Designing a minibinder against UPF0434 protein SCNRRL3882_5518

The target is UPF0434 protein SCNRRL3882_5518: MKPDDPLLKILACPLDKGPLHLLAEEAGQEEALYNPRLRRRYPIVDGIPQLLPSSGEQVPDDEHEELLQRMAP

The starting minibinder is: NNNGLSPKEIRRRIRARVLLILEVVRYALKIPEPRSPEMVEAIEHFVRMLVRKFGLESAIKAVEEVLKYQKGLSELDREVAKVMLEILRKMQ

This is the structural model for those sequences.
């Protein structure tokens, strides 16, 4: 998924309907969409975000701090 | 990788992707109107990803099979799938 993908503007977290932030692919880190409010991360598989309530992973506090630094402004 | 997969298995995988797209639209898009310009743009994005990965003819057949045979589709699911098919047929 590209950082300027128009899909990012209309996607919402399935739990709170709030905005999601792209976590770009980096060395050892797969791309994902992140909800910093609920601390949930959703994988992107073949360009399709896995945005089911059950597909999100809860992110522990120390990882949340790292993800805040990786999010686009 | 599709090496060694039968056409039936490939079709099943495409149908699973179609069902995922329907659930993303249901849960994760801010726009409830399936034919609004913004929703059609999102559906077109997903359709292009299906075609890139699996090819146009296979994507058409899979969406047709979901519409004809998949149980438990909501009215929204069916309308989104119809929009997907309309976009796919314009690409022929």
């Amino acid at each position: 998924m590209k950082p300027d993908d128009p899909l990012l503007k209309i996607l919402a977290c399935p739990l709170d309907k709030g905005p999601l932030h792209l976590l770009a692919e980096e060395a050892g880190q797969e791309e994902a969409l992140y909800n910093p409010r609920l601390r949930r991360r959703y994988p992107i598989v073949d360009g399709i975000p896995q945005l089911l309530p059950s597909s999100g992973e809860q992110v522990p506090d120390d990882e949340h701090e790292e993800l805040l630094q990786r999010m686009a402004p | 990788n599709n090496n060694g997969l039968s056409p039936k298995e490939i079709r099943r995988r495409i149908r699973a992707r179609v069902l995922l797209i329907l659930e993303v639209v249901r849960y994760a898009l801010k726009i409830p109107e399936p034919r609004s310009p913004e929703m059609v743009e999102a559906i077109e994005h997903f359709v292009r990803m299906l075609v890139r990965k699996f090819g146009l003819e296979s994507a058409i057949k899979a969406v047709e099979e979901v519409l004809k045979y998949q149980k438990g589709l909501s009215e929204l699911d069916r309308e989104v799938a119809k929009v997907m098919l309309e976009i796919l047929r314009k690409m022929q």

Every structure and every change in binding described here is a prediction, not a measurement.

What happens when the binder takes K30A, A42P and K53R together? Its loop residue K30 lies along target I10, L11 and A12, with a backbone hydrogen bond to I10. In helix 2, A42 grazes target L7 and I10, and K53 forms a salt bridge with target D46. Predicted binding is reduced, so the starting design remains the reference. No reliable pose emerges. Proline may disrupt the helix, but its effect is not isolated.

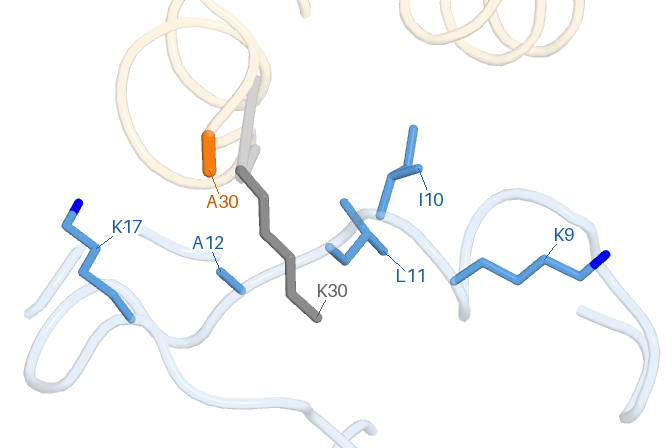
K30A is shown with the old side chain in gray, the new in orange, and target residues including I10, L11 and A12 in blue. These views use one predicted model apiece and draw its polar contacts as dashes; the text follows the consensus of the predictions, so the two can differ.

How does L20E fare with A42Y? Binder L20, in helix 1, rests against target I48 and Q50, while A42 sits near target L7 and I10. This candidate comes out behind in the prediction and is dropped. Its placement is uncertain, though tyrosine may be too bulky for position 42.

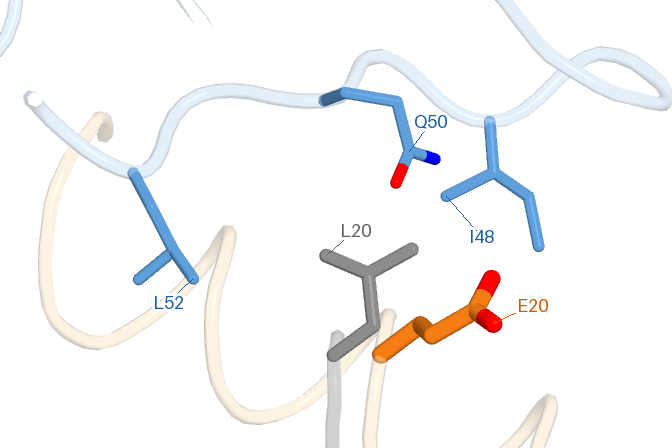
L20E is shown beside target I48, Q50 and L52.

What about L20M, L29K and E41M? Besides replacing L20, these alter the binder's loop residue L29, which touches target I10 and L11, and its helix 2 residue E41, which touches target P6. Predicted binding is unchanged, and the reference stays. M20 keeps target I48, M41 only brushes P6, and K29 makes a backbone hydrogen bond to I10. The bond to target A12 shifts from binder A28 to Y27, so gains and losses may cancel.

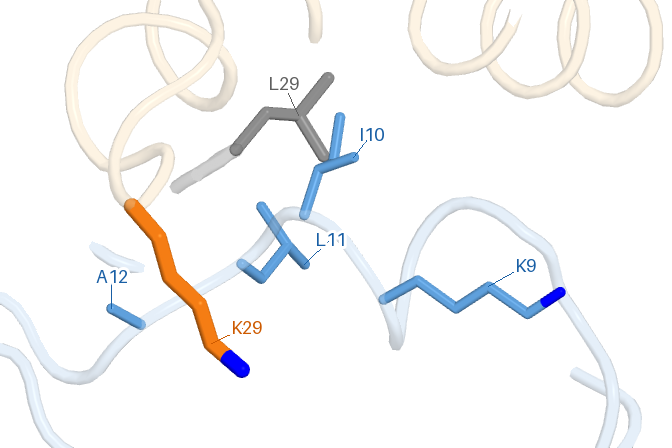
L29K is shown near target I10, L11 and A12, with the old binder overlaid on the new pose.

Does E23Y matter, given that binder E23 in helix 1 leans on target L52? The candidate finishes level in silico and is not kept. Y23 reaches target L51, L52 and P53, but binder Y27 loses L52, suggesting that packing is mostly redistributed.

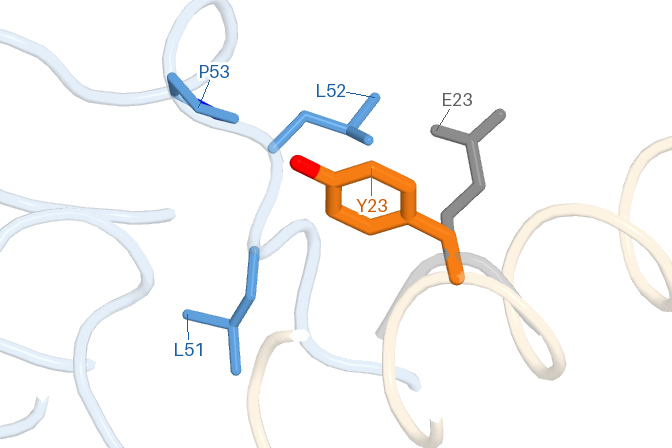
E23Y appears with target L51, L52 and P53.

What does Y27H do? Binder Y27, at the end of helix 1, covers target L52 and hydrogen-bonds through its backbone to target K17. Predicted binding holds steady, and tyrosine stays. H27 preserves that bond and touches target P53 instead of L52, so another flat ring can apparently serve.

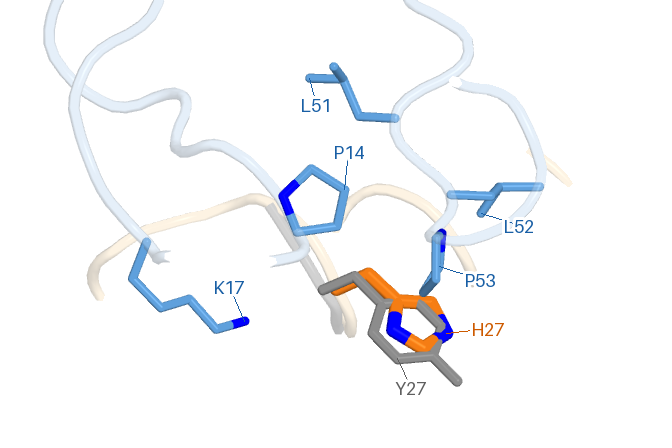
Y27H appears with target K17, L52 and P53.

How does the binder respond to R17L in helix 1, where R17 forms a salt bridge with target D46 and lies against I48? The prediction is about the same, leaving the reference in place. L17 retains only the I48 contact, which suggests that this salt bridge is dispensable.

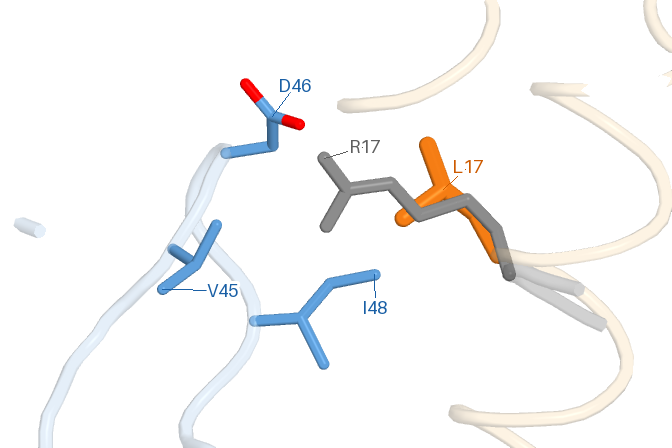
R17L is drawn beside target V45, D46 and I48.

What follows from L20E, A28G and V40I? Binder L20 meets target I48 and Q50, loop residue A28 pairs its backbone with target A12 and touches L51, and V40 in helix 2 has no lasting target contact. Predicted binding is unchanged, and none is carried forward. E20 only skims the target, G28 keeps the backbone bond without L51, and I40 stays clear. Tolerance of L20E here casts suspicion on A42Y in the earlier pair.

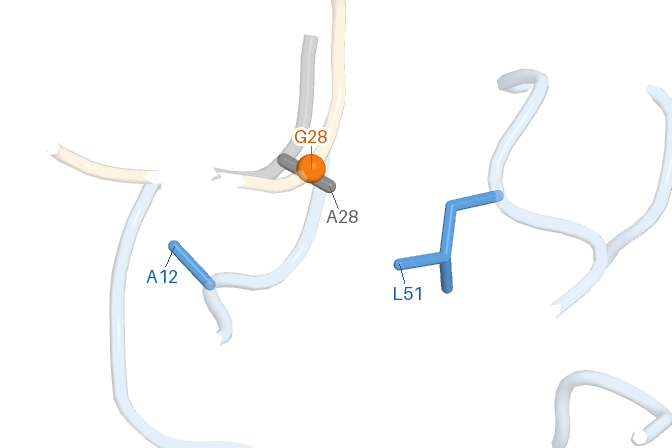
A28G is drawn beside target A12 and L51.

Do I31V and E41V shift the balance? Binder I31, in the loop, grazes target I10, while E41 rests on target P6. The candidate ties with the reference in silico and is set aside. Neither valine makes steady contact with the target, so both original contacts seem peripheral.

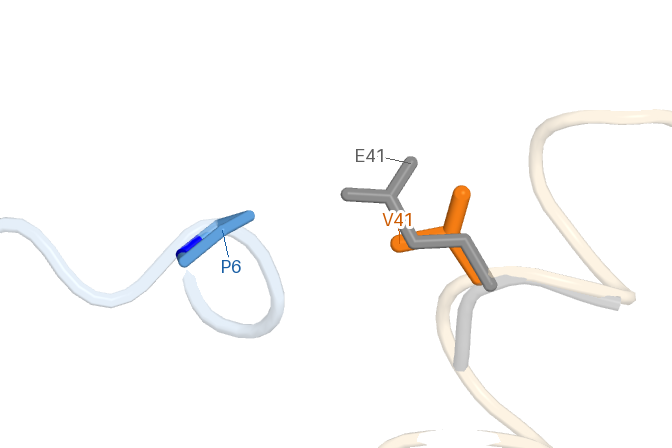
E41V is shown with target P6.

What if R17M, E23R and E41T come together? Binder R17 engages target D46 and I48, E23 meets target L52, and E41 meets target P6. Predicted binding is much the same, so the reference stands. M17 and R23 keep those neighbors, minus the salt bridge, and T41 scarcely reaches P6. None of the original charges appears essential.

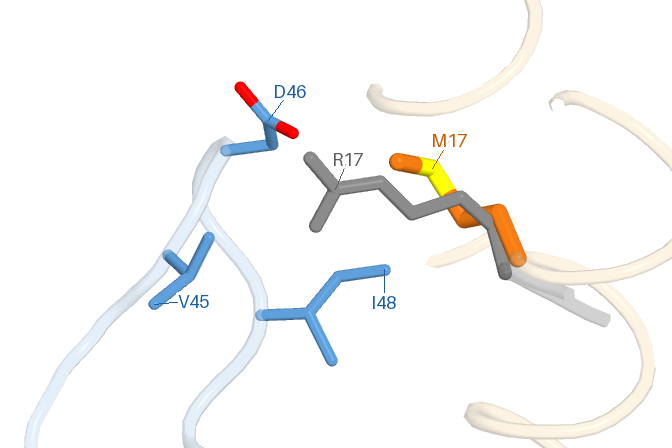
R17M is shown with target V45, D46 and I48.

How do A28M and F46V perform? Binder A28 adjoins target A12 and L51, and F46 in helix 2 nestles against target L7, I48 and P49. The pair underperforms in silico and is discarded. No dependable complex is modelled. Valine may leave the hydrophobic patch underfilled, methionine may crowd the loop, or both.

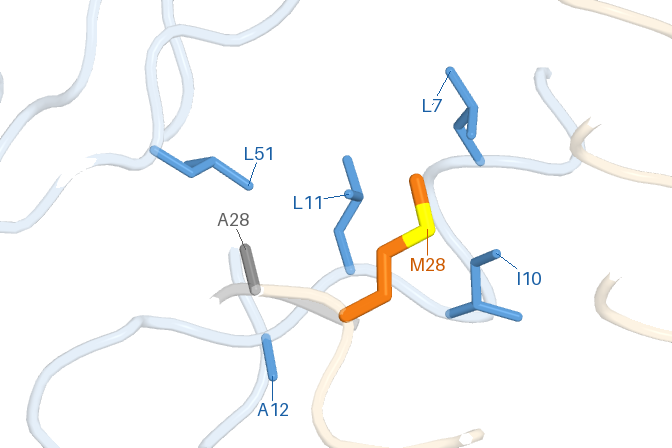
A28M appears among target L11, A12 and L51.

What does L20S do alone, placing a small polar group where binder L20 touches target I48 and Q50? Predicted binding is unchanged, and the mutation is not kept. S20 hydrogen-bonds to Q50, and binder R13 gains a salt bridge with target D46. These and other new contacts may offset the lost packing.

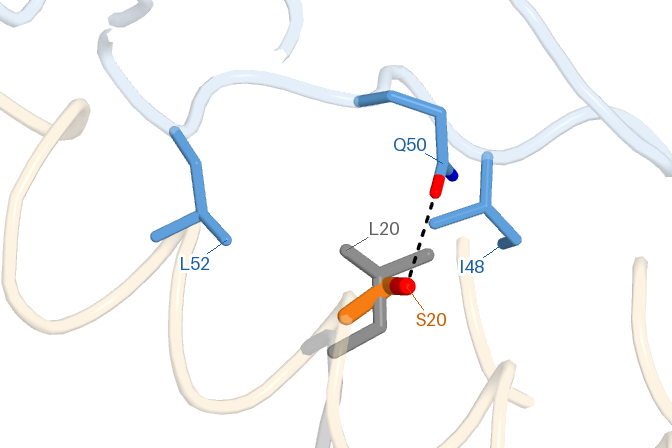
L20S appears with target I48, Q50 and L52.

And E23I with A42V, where binder E23 lies on target L52 and A42 just reaches target L7 and I10? The prediction puts this candidate level with the reference, which stays. I23 holds L52 and V42 fits more closely against L7 and I10, while binder K53 lets go of target D46. Position 42 seems to have room for a modest increase in size.

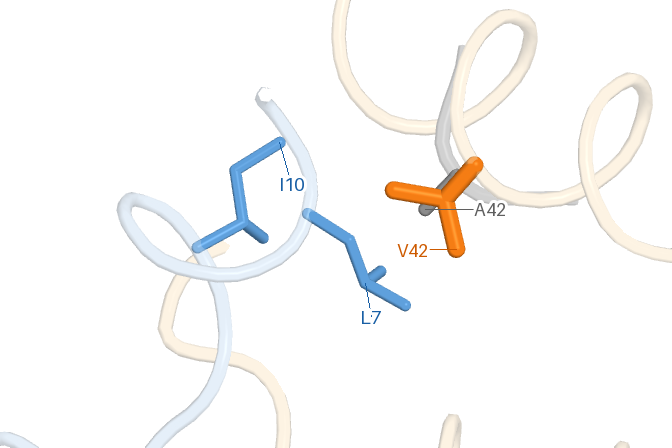
A42V is drawn with target L7 and I10.

What comes of L20D, which puts a short acid in place of the binder leucine against target I48 and Q50? Predicted binding is improved, and this candidate becomes the reference. D20 makes only glancing contact with I48. A large hydrophobic side chain seems unnecessary here, but the contacts do not explain why aspartate helps when serine does not.

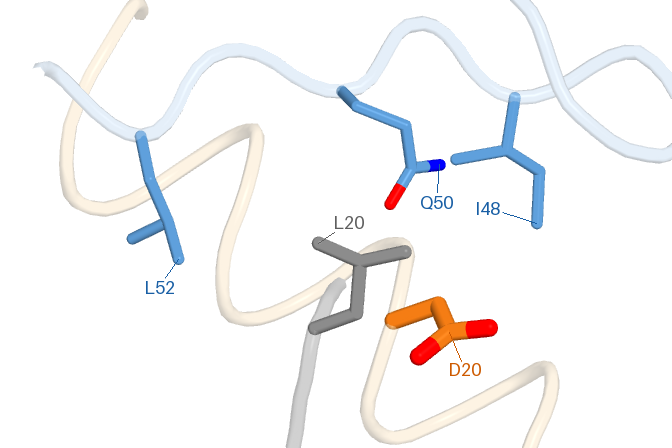
L20D is drawn with target I48, Q50 and L52.

How does V24L compare, enlarging a helix 1 residue that sits against target L11 and L51? There is no clear change in predicted binding, so valine stays. L24 keeps both neighbors and adds target P49, while binder Y27 loses target P53. The extra carbon appears to fit without net benefit.

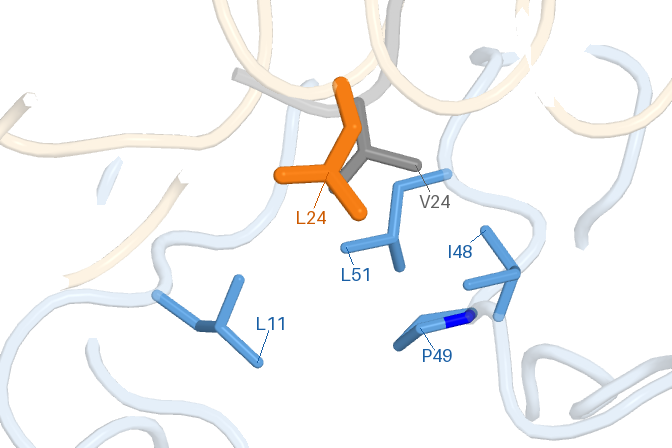
V24L is shown among target L11, P49 and L51.

What is the effect of V24Y, H45K and K53Y? Binder V24 faces target L11 and L51. In helix 2, H45 hydrogen-bonds to target D5 and touches P6, and K53 now only skims target D46. The candidate falls far behind in the prediction and is dropped. Without a trustworthy pose the cause is unclear, although tyrosine could overfill the space at position 24.

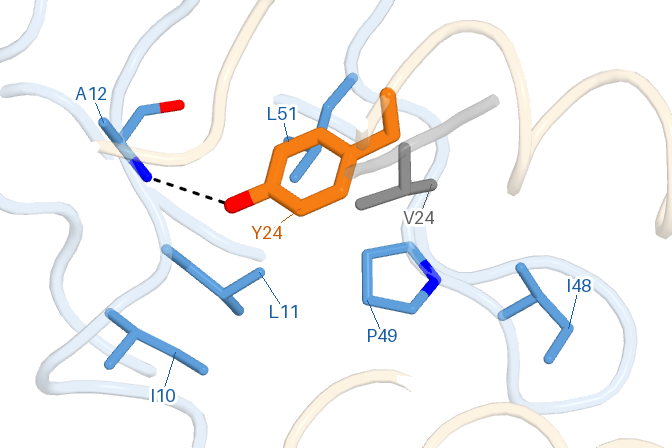
V24Y is shown among target L11, I48, P49 and L51.

Where do L29V and E38R lead? Binder L29 presses on target I10 from the loop, and E38 brushes the same residue from helix 2. Predicted binding is greatly improved, and both mutations enter the reference. V29 lightly touches target I10, A12 and K17, R38 remains marginal, and binder F46 gains target P49. A shorter, branched side chain might favor the extended backbone that pairs with the target, but neither mutation is tested alone, and the contacts hardly explain so large a gain.

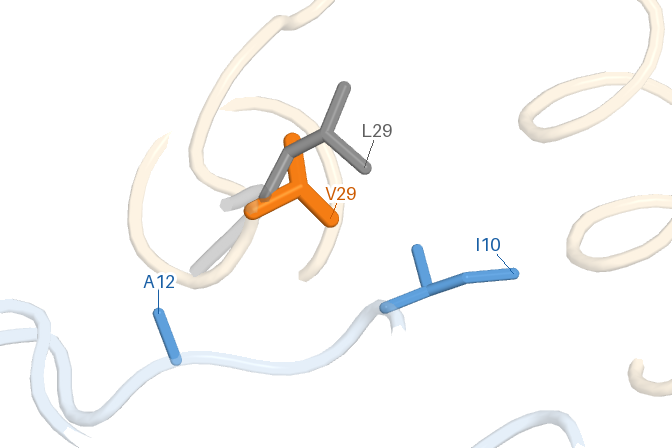
L29V appears beside target I10 and A12.

What does Y27L change, with binder Y27 covering target L52 and P53 and its backbone bonded to target K17? This candidate underperforms by a wide margin in silico, so tyrosine is retained. L27 holds only L52, and binder A28 loses target L51. Since histidine is tolerated in an earlier reference, the position probably needs a flat ring more than hydrophobicity alone.

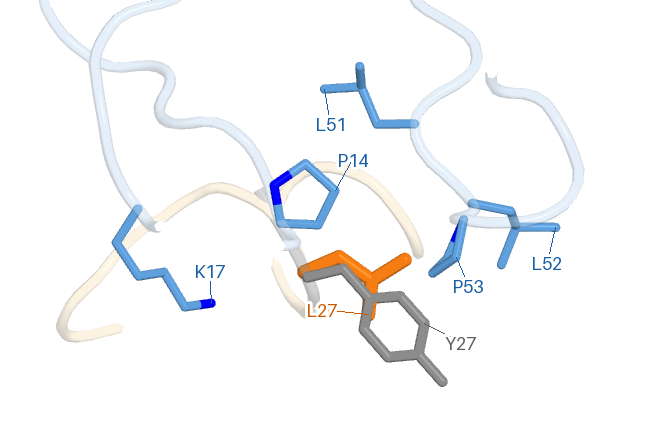
Y27L appears beside target K17, L51, L52 and P53.

How does F46Y fare, adding a hydroxyl to the binder ring that lies against target L7, I48 and P49? Predicted binding is sharply reduced, and phenylalanine stays. Y46 keeps L7 and I48 and hydrogen-bonds to the backbone of target G47, but leaves P49. Binder R13 and D20 also lose their bonds to target D46 and Q50, respectively. Accommodating a polar group in this hydrophobic patch likely costs more than the new bond returns.

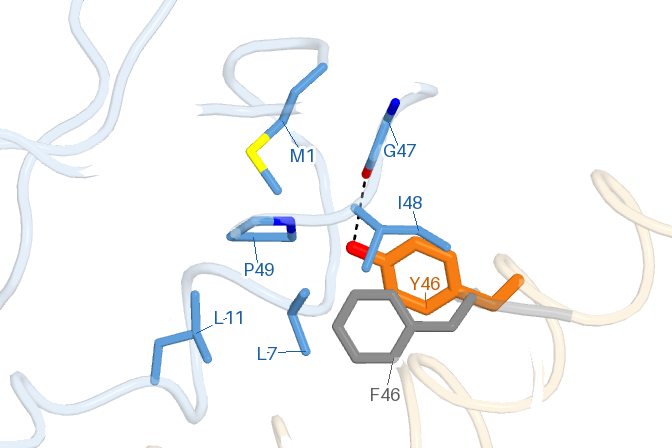
F46Y is drawn with target L7, G47, I48 and P49.

What happens with D20A, A28G and R38E? Binder D20 now hydrogen-bonds to target Q50, A28 pairs with target A12 and touches L51, and R38 grazes target I10. The candidate comes out ahead in the prediction and becomes the reference. A20 settles on target I48, G28 keeps the A12 bond, and E38 stays marginal. Binder R17 gains a hydrogen bond to the backbone of target D46, and binder K30 gains one to that of I10. Smaller side chains may allow a closer fit, though no single mutation can be credited.

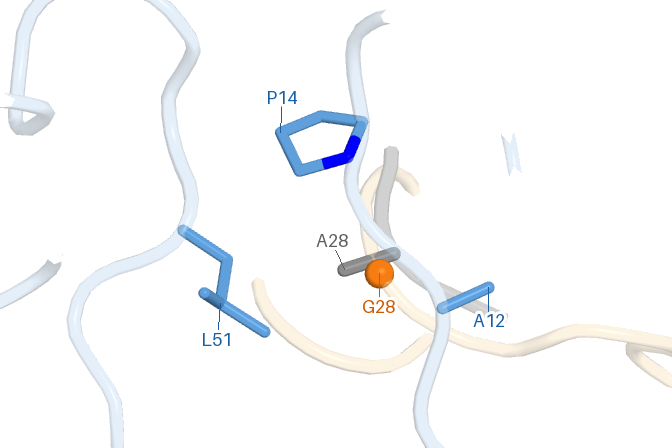
A28G is drawn with target A12, P14 and L51.

This candidate is the best overall. It differs from the start by L20A, A28G and L29V, far outperforms it in silico, and has a confidently modelled interface. Its sequence is: NNNGLSPKEIRRRIRARVLAILEVVRYGVKIPEPRSPEMVEAIEHFVRMLVRKFGLESAIKAVEEVLKYQKGLSELDREVAKVMLEILRKMQ

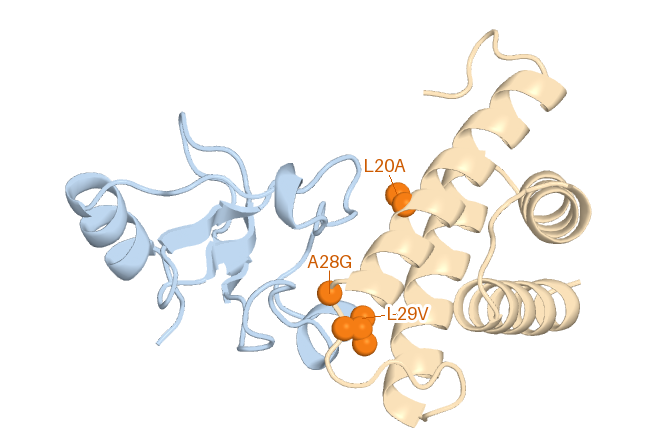
The whole final complex shows the target in pale blue and the binder in pale orange, with side chains that differ from the start as orange spheres.

The predictions favor a binder that covers the target's hydrophobic surface and pairs backbone to backbone with target I10 and A12, here through binder K30 and G28. Glycine or alanine suits position 28, and valine occupies 29 in the highest-ranked candidates. The clearest side-chain preferences are phenylalanine at binder 46, against target I48, and a flat ring at binder 27, against target L52 and P53.

Around these, the predictions favor valine or leucine at binder 24, a short residue such as alanine or aspartate at 20, and alanine or valine at 42. Binder positions 17, 23 and 41 accept varied chemistry, and their charges appear optional. The predictions argue directly against leucine at 27 and tyrosine at 46. With less certainty, because they occur only in combinations, they also discourage tyrosine at 24, methionine at 28, proline or tyrosine at 42, and valine at 46.